# Around Lys77: a nanobody on a BON domain

Lys77 stands near the start of a helix on the target's surface, a long, flexible side chain with a positive charge at its tip. A binder can meet it with an acid, lie along its greasy stem, or bond to its backbone. Farther along the same helix come Gln81, Asn82, Gln85 and Arg88. Beside the helix runs a strand with Phe98 and Leu100, which leads into a loop at Gln101 and Leu102.

The target is a BON domain-containing protein from Alcaligenaceae, and the binder is a nanobody. Everything here is computed: the structures are models, and each verdict on binding comes from a model's score of the interface, not from an experiment. Residues are numbered sequentially along each chain, not by an antibody scheme.

Target: MIRNKLSRAVVMGAAVLALGACAGDPTPRDTAQYTEDASINTNVQAAVVGVPGVHANNIQVTTYEGVVTLRGTVDNKLAAQNAIQAARQVAGVKKVNFDLQLAQR

Starting nanobody: QVKLQESGGGLVQPGESLTLSCAVSVRTFDDLSMGWYRQAPGKQREMVASIGDDGGTNYLDSVKGRFTVSRDNTKNTVKLQMNSLKPEDTAIYYCNALDEVNGRLSEYWGQGTQVTVSS

Modelled complex:
Amino acid sequence: MIRNKLSRAVVMGAAVLALGACAGDPTPRDTAQYTEDASINTNVQAAVVGVPGVHANNIQVTTYEGVVTLRGTVDNKLAAQNAIQAARQVAGVKKVNFDLQLAQR
Amino acid sequence: QVKLQESGGGLVQPGESLTLSCAVSVRTFDDLSMGWYRQAPGKQREMVASIGDDGGTNYLDSVKGRFTVSRDNTKNTVKLQMNSLKPEDTAIYYCNALDEVNGRLSEYWGQGTQVTVSS
């Protein structure tokens, strides 16, 4: 029978996780990281679609743990170069991967 | 297959100059968009300068007027002339290439060269 409670640490964890997502998983995802990825994704999408030659309907942006992936088509190589750079400059982005094609004309 | 090899890094004092060079092994160097990135310890990699296949250039605001990127299509090289170096320019500098084949884009990186500006 063990009652040696390390309740101090447990209380801290419970207070942080108002959501049941802290269900004691061995390596639970940080809620702040999940929220930050959504913010990064929004900011990257805004930055990228502002680049001449990039069209919002033709590009998809996803973000996981600060790693951004750009997928879709752009009008030309300059647009691609500028879009990739724009993504890299967004706060919180750790790496940019891409799967981009040039639009056929 | 695009292979990139940087050279020209080193230790310098503030106000001094360095020239970085990137040797590019490829059959179609003229079609590449080239760039220089840098990464300081604990920071994200950032583009410093780019030069497109049309010769157009772009620079990070903090290096405009101090750095000049150029390309020599006969020697398959890209150079970054860095003047008036500051301690904040300390970083690993990477050569970068963006290529297009059958409509698809691919990016290639060199291994980097260290530039250190003593404070």

In the starting model, the third loop (CDR3) does much of the work. Its Leu105 pairs backbone to backbone with target Leu100, and its Glu107 forms a salt bridge with target Arg88. Each design below is compared with the template, meaning the best design so far.

## CDR3 over the helix

The first design makes one substitution, Leu98Ile, early in CDR3. Leu98 lies against Ala80, Gln81 and Phe98 of the target. The change is expected to help, and Ile98 joins the template. The new side chain rests on Lys77 and Gln81 instead. Nearby, the binder's Ser50 now hydrogen-bonds to Asn82 and its Asn96 to Gln81. Ile98 itself touches no more than Leu98 did, so the benefit may lie in these neighbors.

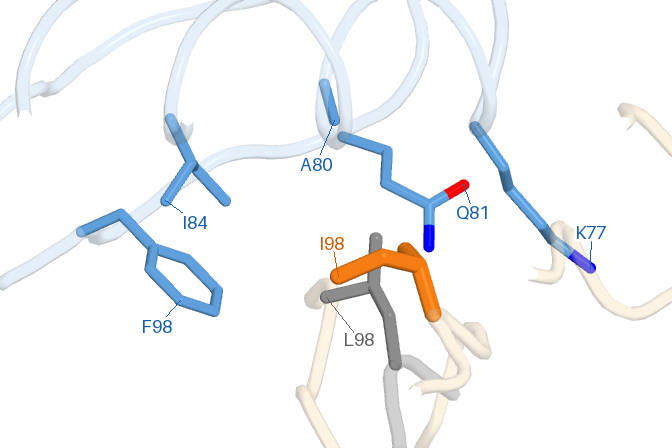
Close-up of Leu98Ile, with the old side chain in gray, the new one in orange and target residues Lys77, Ala80, Gln81, Ile84 and Phe98 in blue. Here and below, any dashes link polar atoms that lie close in one sampled model; a bond that most other predictions lack is treated as absent in the text.

Next come Ser50Thr in CDR2 and Gly103Arg in CDR3. Ser50 holds its hydrogen bond to Asn82, while Gly103 only skims Leu100 and Gln101. Predicted affinity decreases, and the template stands. Thr50 loses the bond to Asn82, and Arg103 finds no firm partner. The lost bond is a plausible cause, but the two substitutions were not separated.

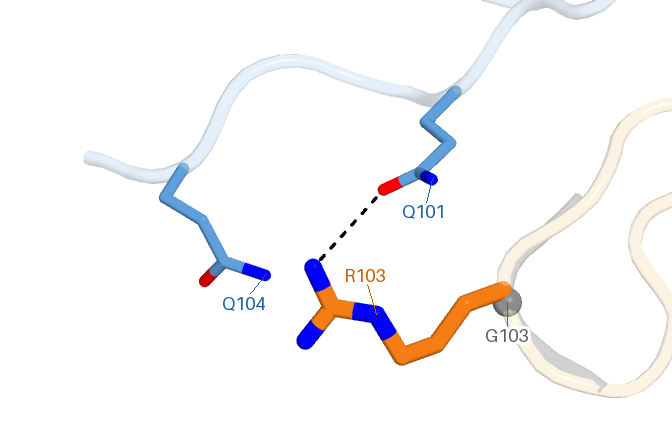
Close-up of Gly103Arg, with target residues Gln101 and Gln104.

Another design pairs Ile98Leu, a return to the starting residue, with Asp99Tyr. In the template Ile98 lies on Lys77 and Gln81, and Asp99 forms a salt bridge with Lys77. The pair is expected to hurt badly, so neither is kept. Leu98 goes back to Ala80, Gln81 and Phe98, while Tyr99 finds no lasting contact. Binder Asp53 picks up a salt bridge with Lys77, yet this does not rescue the design. Tyr99 has no charge to offer the lysine, which may be part of the problem.

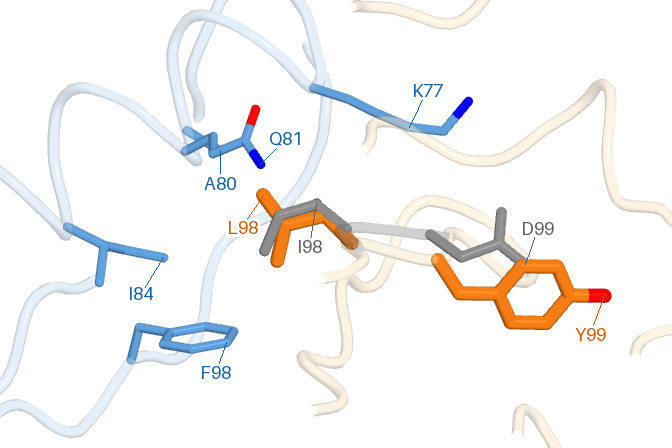
Close-up of Ile98Leu and Asp99Tyr, with target residues Lys77, Ala80, Gln81, Ile84 and Phe98.

Position 99 changes again in the next design, this time to tryptophan, alongside Met34Thr in CDR1. Met34 makes light contact with Gln81, and Asp99 still bridges to Lys77. Predicted affinity drops sharply, and the template is unchanged. Thr34 touches Gln81 about as lightly as Met34 did, and Trp99 settles on nothing. As with tyrosine, a large aromatic ring seems to find no place here, though Met34Thr may share the blame.

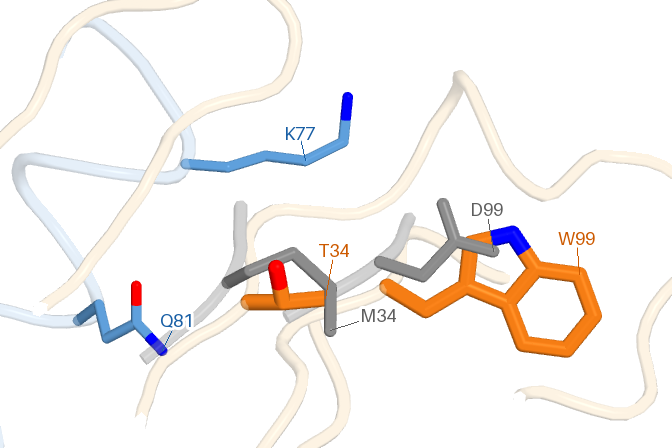
Close-up of Met34Thr and Asp99Trp, with target residues Lys77 and Gln81.

## The Arg88 and Phe98 corner

Glu107Lys, made alone, reverses a charge near the end of CDR3. Glu107 forms a salt bridge with target Arg88 and also rests on Phe98. The substitution is expected to hurt severely, and Glu107 stays. Lys107 still lies against Phe98, but the salt bridge is gone. The likely reason is simple: two positive side chains now face each other and repel.

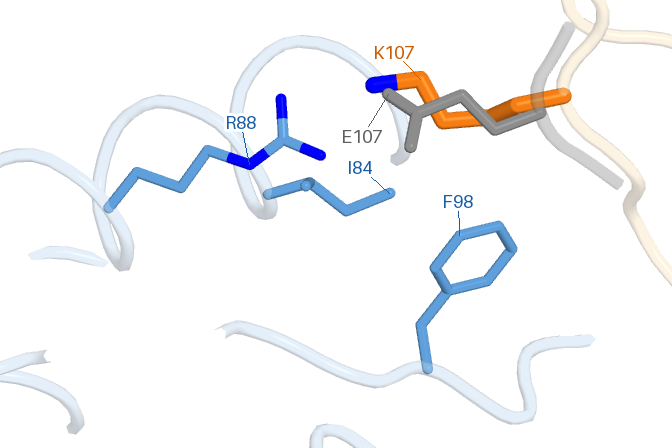
Close-up of Glu107Lys, with target residues Ile84, Arg88 and Phe98.

The following design combines Asp31Ser in CDR1 with Ser106Leu in CDR3. Asp31 reaches Lys77 through a hydrogen bond from its own backbone, and Ser106 brushes Phe98. Predicted affinity hardly moves, and the template is kept. Ser31 makes the same backbone bond, which does not depend on the side chain, and Leu106 touches Phe98 no more firmly than serine did.

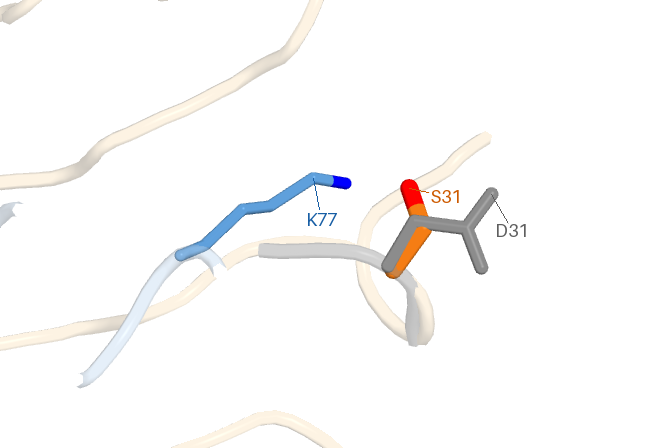
Close-up of Asp31Ser, with target residue Lys77.

Ile98His and Ser106Asp are then tried together. Ile98 covers Lys77 and Gln81, and Ser106 has its slight contact with Phe98. This design is expected to be much worse, and the template holds. His98 keeps Gln81 but loses Lys77, and Asp106 loses its touch on Phe98. Swapping an oily side chain for a polar one at 98 is a reasonable suspect, though the new acid at 106 could also contribute.

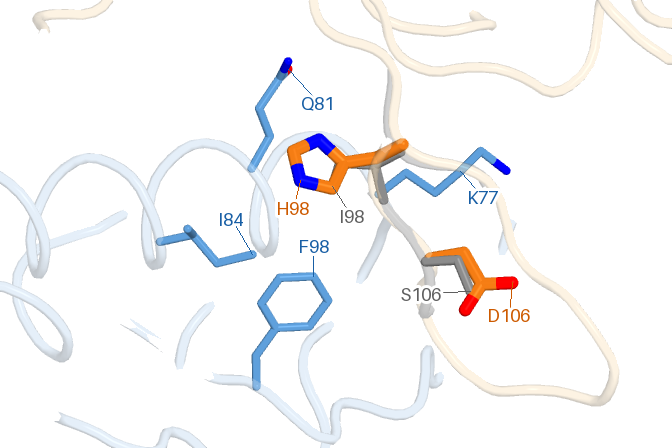
Close-up of Ile98His and Ser106Asp, with target residues Lys77, Gln81, Ile84 and Phe98.

## CDR2 and CDR1 around Lys77

Two acids change at once in the next design, Asp53Glu in CDR2 and Asp99Gly in CDR3. In the template, Asp53 has no steady contact, while Asp99 holds the salt bridge with Lys77. Predicted affinity increases, and both substitutions enter the template. The longer Glu53 side chain hydrogen-bonds to the backbone of Lys77 and lies along the residue, whereas Gly99 only grazes it. Glu53's extra reach probably makes up for the lost salt bridge, but the pair was never split.

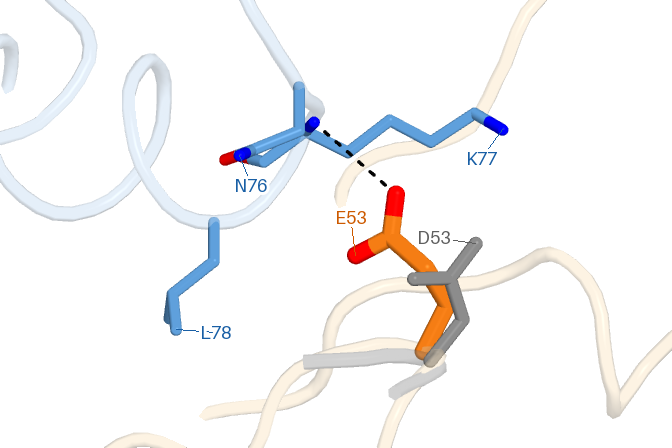
Close-up of Asp53Glu, with target residues Asn76, Lys77 and Leu78.

From this new template, Gly35Arg in CDR1 is combined with Gly99Lys. Both glycines make only faint contact, Gly35 with Gln81 and Gly99 with Lys77. The result is a steep predicted loss, and both glycines stay. Arg35 does gain a hydrogen bond to Asn82 and lies on Gln81, but several framework contacts vanish, including the Tyr37 bond to Arg88. Lys99 also sets a positive charge beside Lys77, where repulsion is likely.

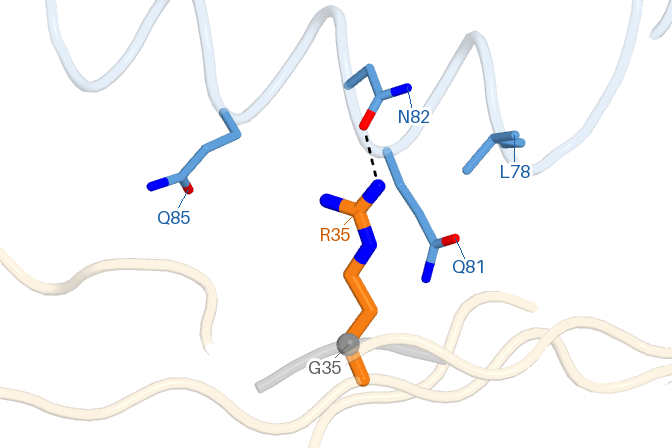
Close-up of Gly35Arg, with target residues Leu78, Gln81, Asn82 and Gln85.

Ser106Leu returns, now alone. Ser106 still meets Phe98 only lightly. Predicted affinity is again about level, and serine remains in the template. Leu106 touches Phe98 just as lightly, so the added bulk appears to gain nothing.

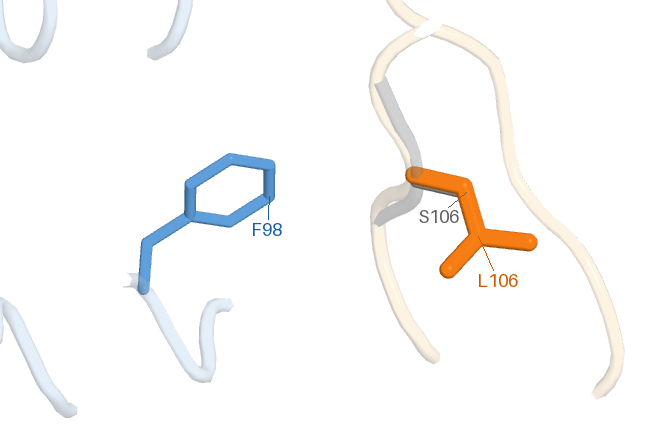
Close-up of Ser106Leu, with target residue Phe98.

Ser50Leu and Leu105Met form the next pair. Ser50 hydrogen-bonds to Asn82. Leu105 sits against Lys77, Leu100 and Leu102, and its backbone pairs with that of Leu100. The pair is expected to hurt, and neither is adopted. Leu50 gathers contacts with Leu78, Gln81 and Asn82 but cannot replace the serine's bond. Met105 keeps the backbone pairing and spreads over more residues. The missing polar contact at 50 may matter more than the added oily surface.

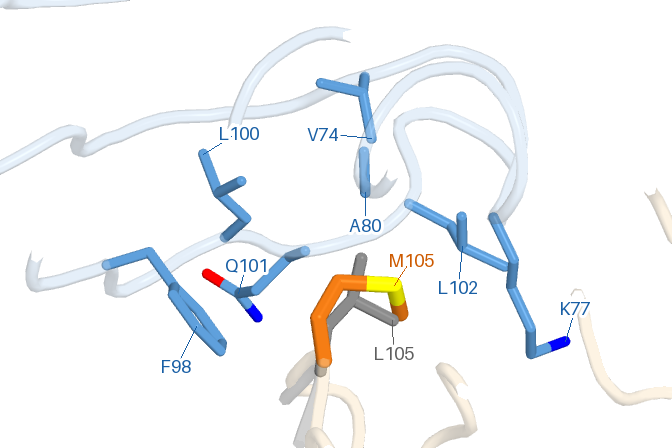
Close-up of Leu105Met, with target residues Val74, Lys77, Ala80, Phe98, Leu100, Gln101 and Leu102.

Gly35Arg is also tested on its own. Gly35 has only its faint contact with Gln81. Predicted affinity decreases, though less drastically than when Gly99Lys came along, and the glycine stays. Arg35 makes the same contacts with Gln81 and Asn82, and framework bonds are lost again. A large charged side chain probably disturbs a spot where glycine takes almost no room. The gap between the two designs suggests that Lys99 does harm of its own.

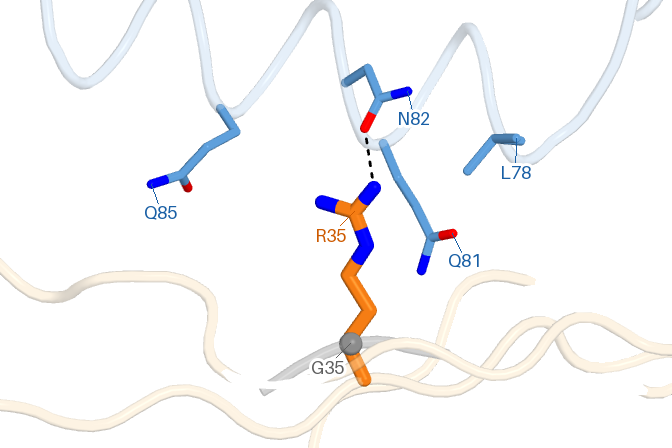
Close-up of Gly35Arg on its own, with target residues Leu78, Gln81, Asn82 and Gln85.

## Across Leu78, Gln81 and Asn82

Ser50His is now paired with Ser106Val. Ser50 bonds to Asn82, and Ser106 brushes Phe98. The pair is expected to help, and both residues are carried forward. His50 keeps a hydrogen bond to Asn82 while covering Leu78, Gln81 and Asn82. Val106 touches Phe98 as lightly as before. His50, which offers both a polar group and a flat ring, is the likelier source of the gain, but this is not proven.

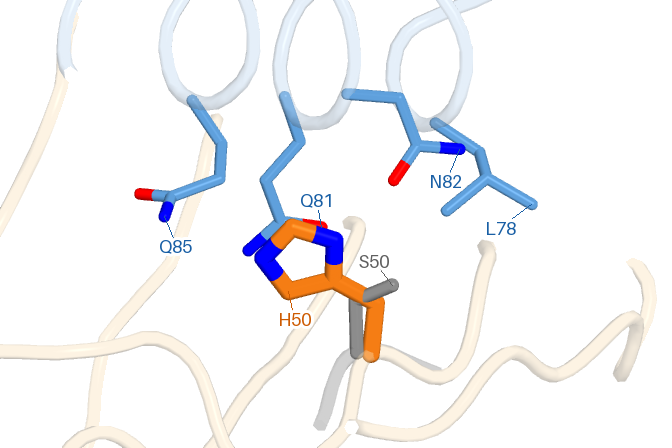
Close-up of Ser50His, with target residues Leu78, Gln81, Asn82 and Gln85.

Ser33Thr, in CDR1, adds a single methyl group. Ser33 lies on Lys77 and hydrogen-bonds to Gln81. For so small a change the predicted loss is large, and serine stays. Thr33 touches Lys77, Leu78 and Gln81 but no longer shows the bond to Gln81, and His50 loses its hold on Leu78. The extra bulk may crowd this part of the interface.

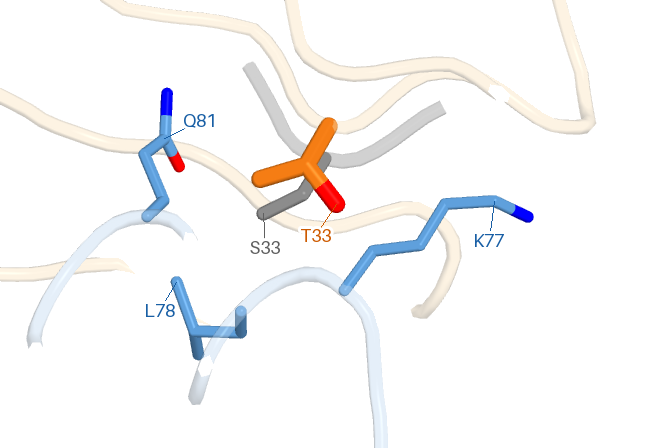
Close-up of Ser33Thr, with target residues Lys77, Leu78 and Gln81.

Back in CDR3, Ala97Thr and Glu100Asp are made together. Ala97 lightly meets Gln81, and Glu100 has loose contact with Lys77 and Leu102. Predicted affinity decreases, and the template does not change. Both new residues touch what the old ones did, just as lightly. Arg104 loses a hydrogen bond to Gln101, but the contacts give no clear explanation.

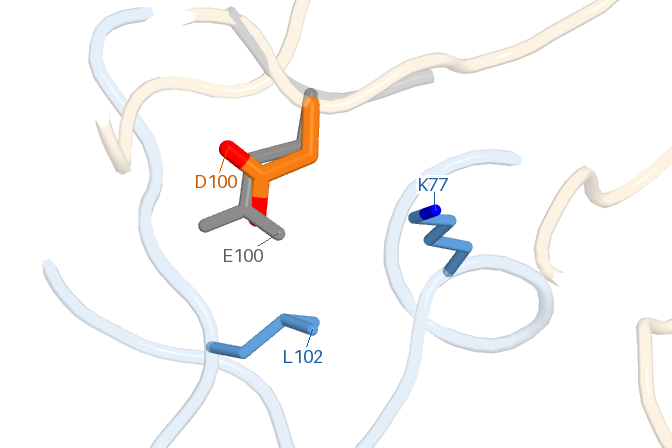
Close-up of Glu100Asp, with target residues Lys77 and Leu102.

Ser33Thr appears again, joined by Glu53Tyr. Ser33 has its contacts with Lys77 and Gln81, and Glu53 bonds to the backbone of Lys77 and Leu78. The design is expected to be far worse, and it is set aside. This time Thr33 keeps the bond to Gln81, so losing that bond cannot be the whole story for threonine. Tyr53 makes no steady contact. Its own effect stays unclear, since Ser33Thr alone is already very unfavorable.

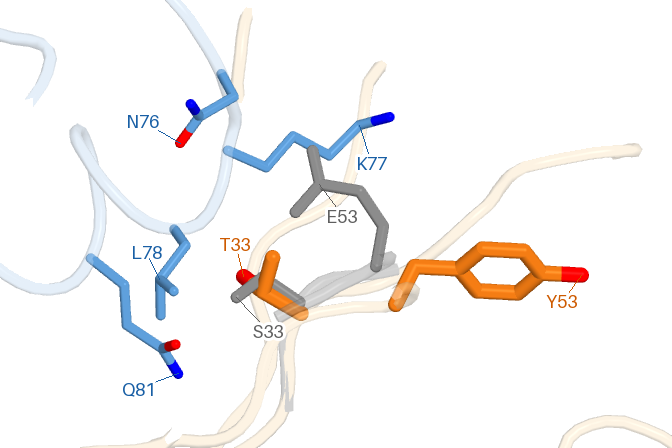
Close-up of Ser33Thr and Glu53Tyr, with target residues Asn76, Lys77, Leu78 and Gln81.

The last design carries Ile98Thr and Val106Ile. Ile98 covers Lys77 and Gln81, and Val106 grazes Phe98. Predicted affinity falls steeply, and the template remains. Thr98 hydrogen-bonds to Gln81 but gives up Lys77, and Ile106 has no lasting contact. Threonine is branched like isoleucine but more polar, which hints that position 98 needs an oily side chain.

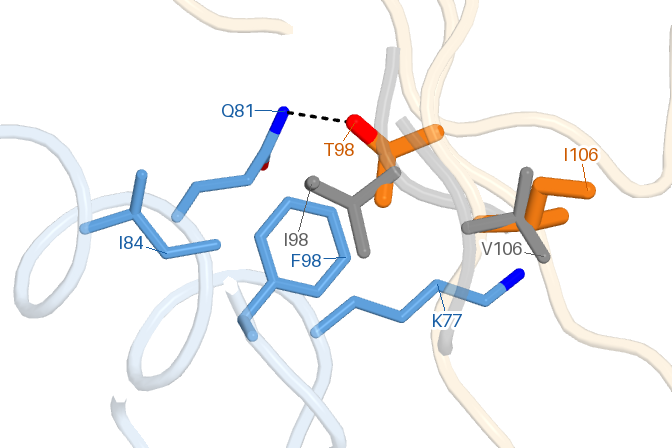
Close-up of Ile98Thr and Val106Ile, with target residues Lys77, Gln81, Ile84 and Phe98.

The best design overall therefore carries Leu98Ile, Asp53Glu, Asp99Gly, Ser50His and Ser106Val. Its predicted affinity is far above that of the starting nanobody.

Final nanobody: QVKLQESGGGLVQPGESLTLSCAVSVRTFDDLSMGWYRQAPGKQREMVAHIGEDGGTNYLDSVKGRFTVSRDNTKNTVKLQMNSLKPEDTAIYYCNAIGEVNGRLVEYWGQGTQVTVSS

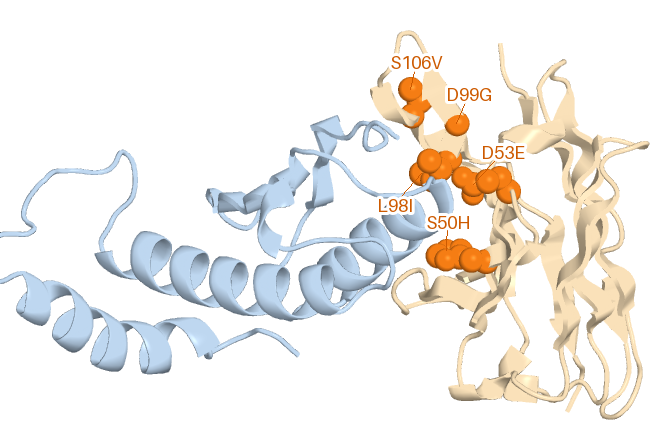
The whole final complex, with the target in pale blue, the binder in pale orange and the side chains that differ from the start as orange spheres.

## What this target wants from a binder

The predictions favor an oily, branched side chain at binder position 98, over Lys77 and Gln81. Isoleucine beats leucine in a direct comparison, while histidine and threonine appear only in poor designs, each with a second change. At position 107 they favor an acid facing Arg88, and a lysine there is strongly disfavored.

Position 50 seems to want a side chain that bonds to Asn82. Serine and histidine do so, with histidine also covering Leu78 and Gln81. Threonine and leucine lose the bond and fare worse, though always in company. At position 53, glutamate looks well suited to the backbone of Lys77. A salt bridge to that lysine is no guarantee, since several poor designs have one.

Small residues are favored at 33 and 35, where threonine and arginine hurt on their own. Glycine suits 99 in the best design, while bulky aromatics or a lysine there are best avoided. Position 106 is more forgiving: leucine changes little, and valine sits in the final design. Leu105, paired through its backbone with Leu100, is a sensible residue to leave alone, as its only replacement came in a weaker pair.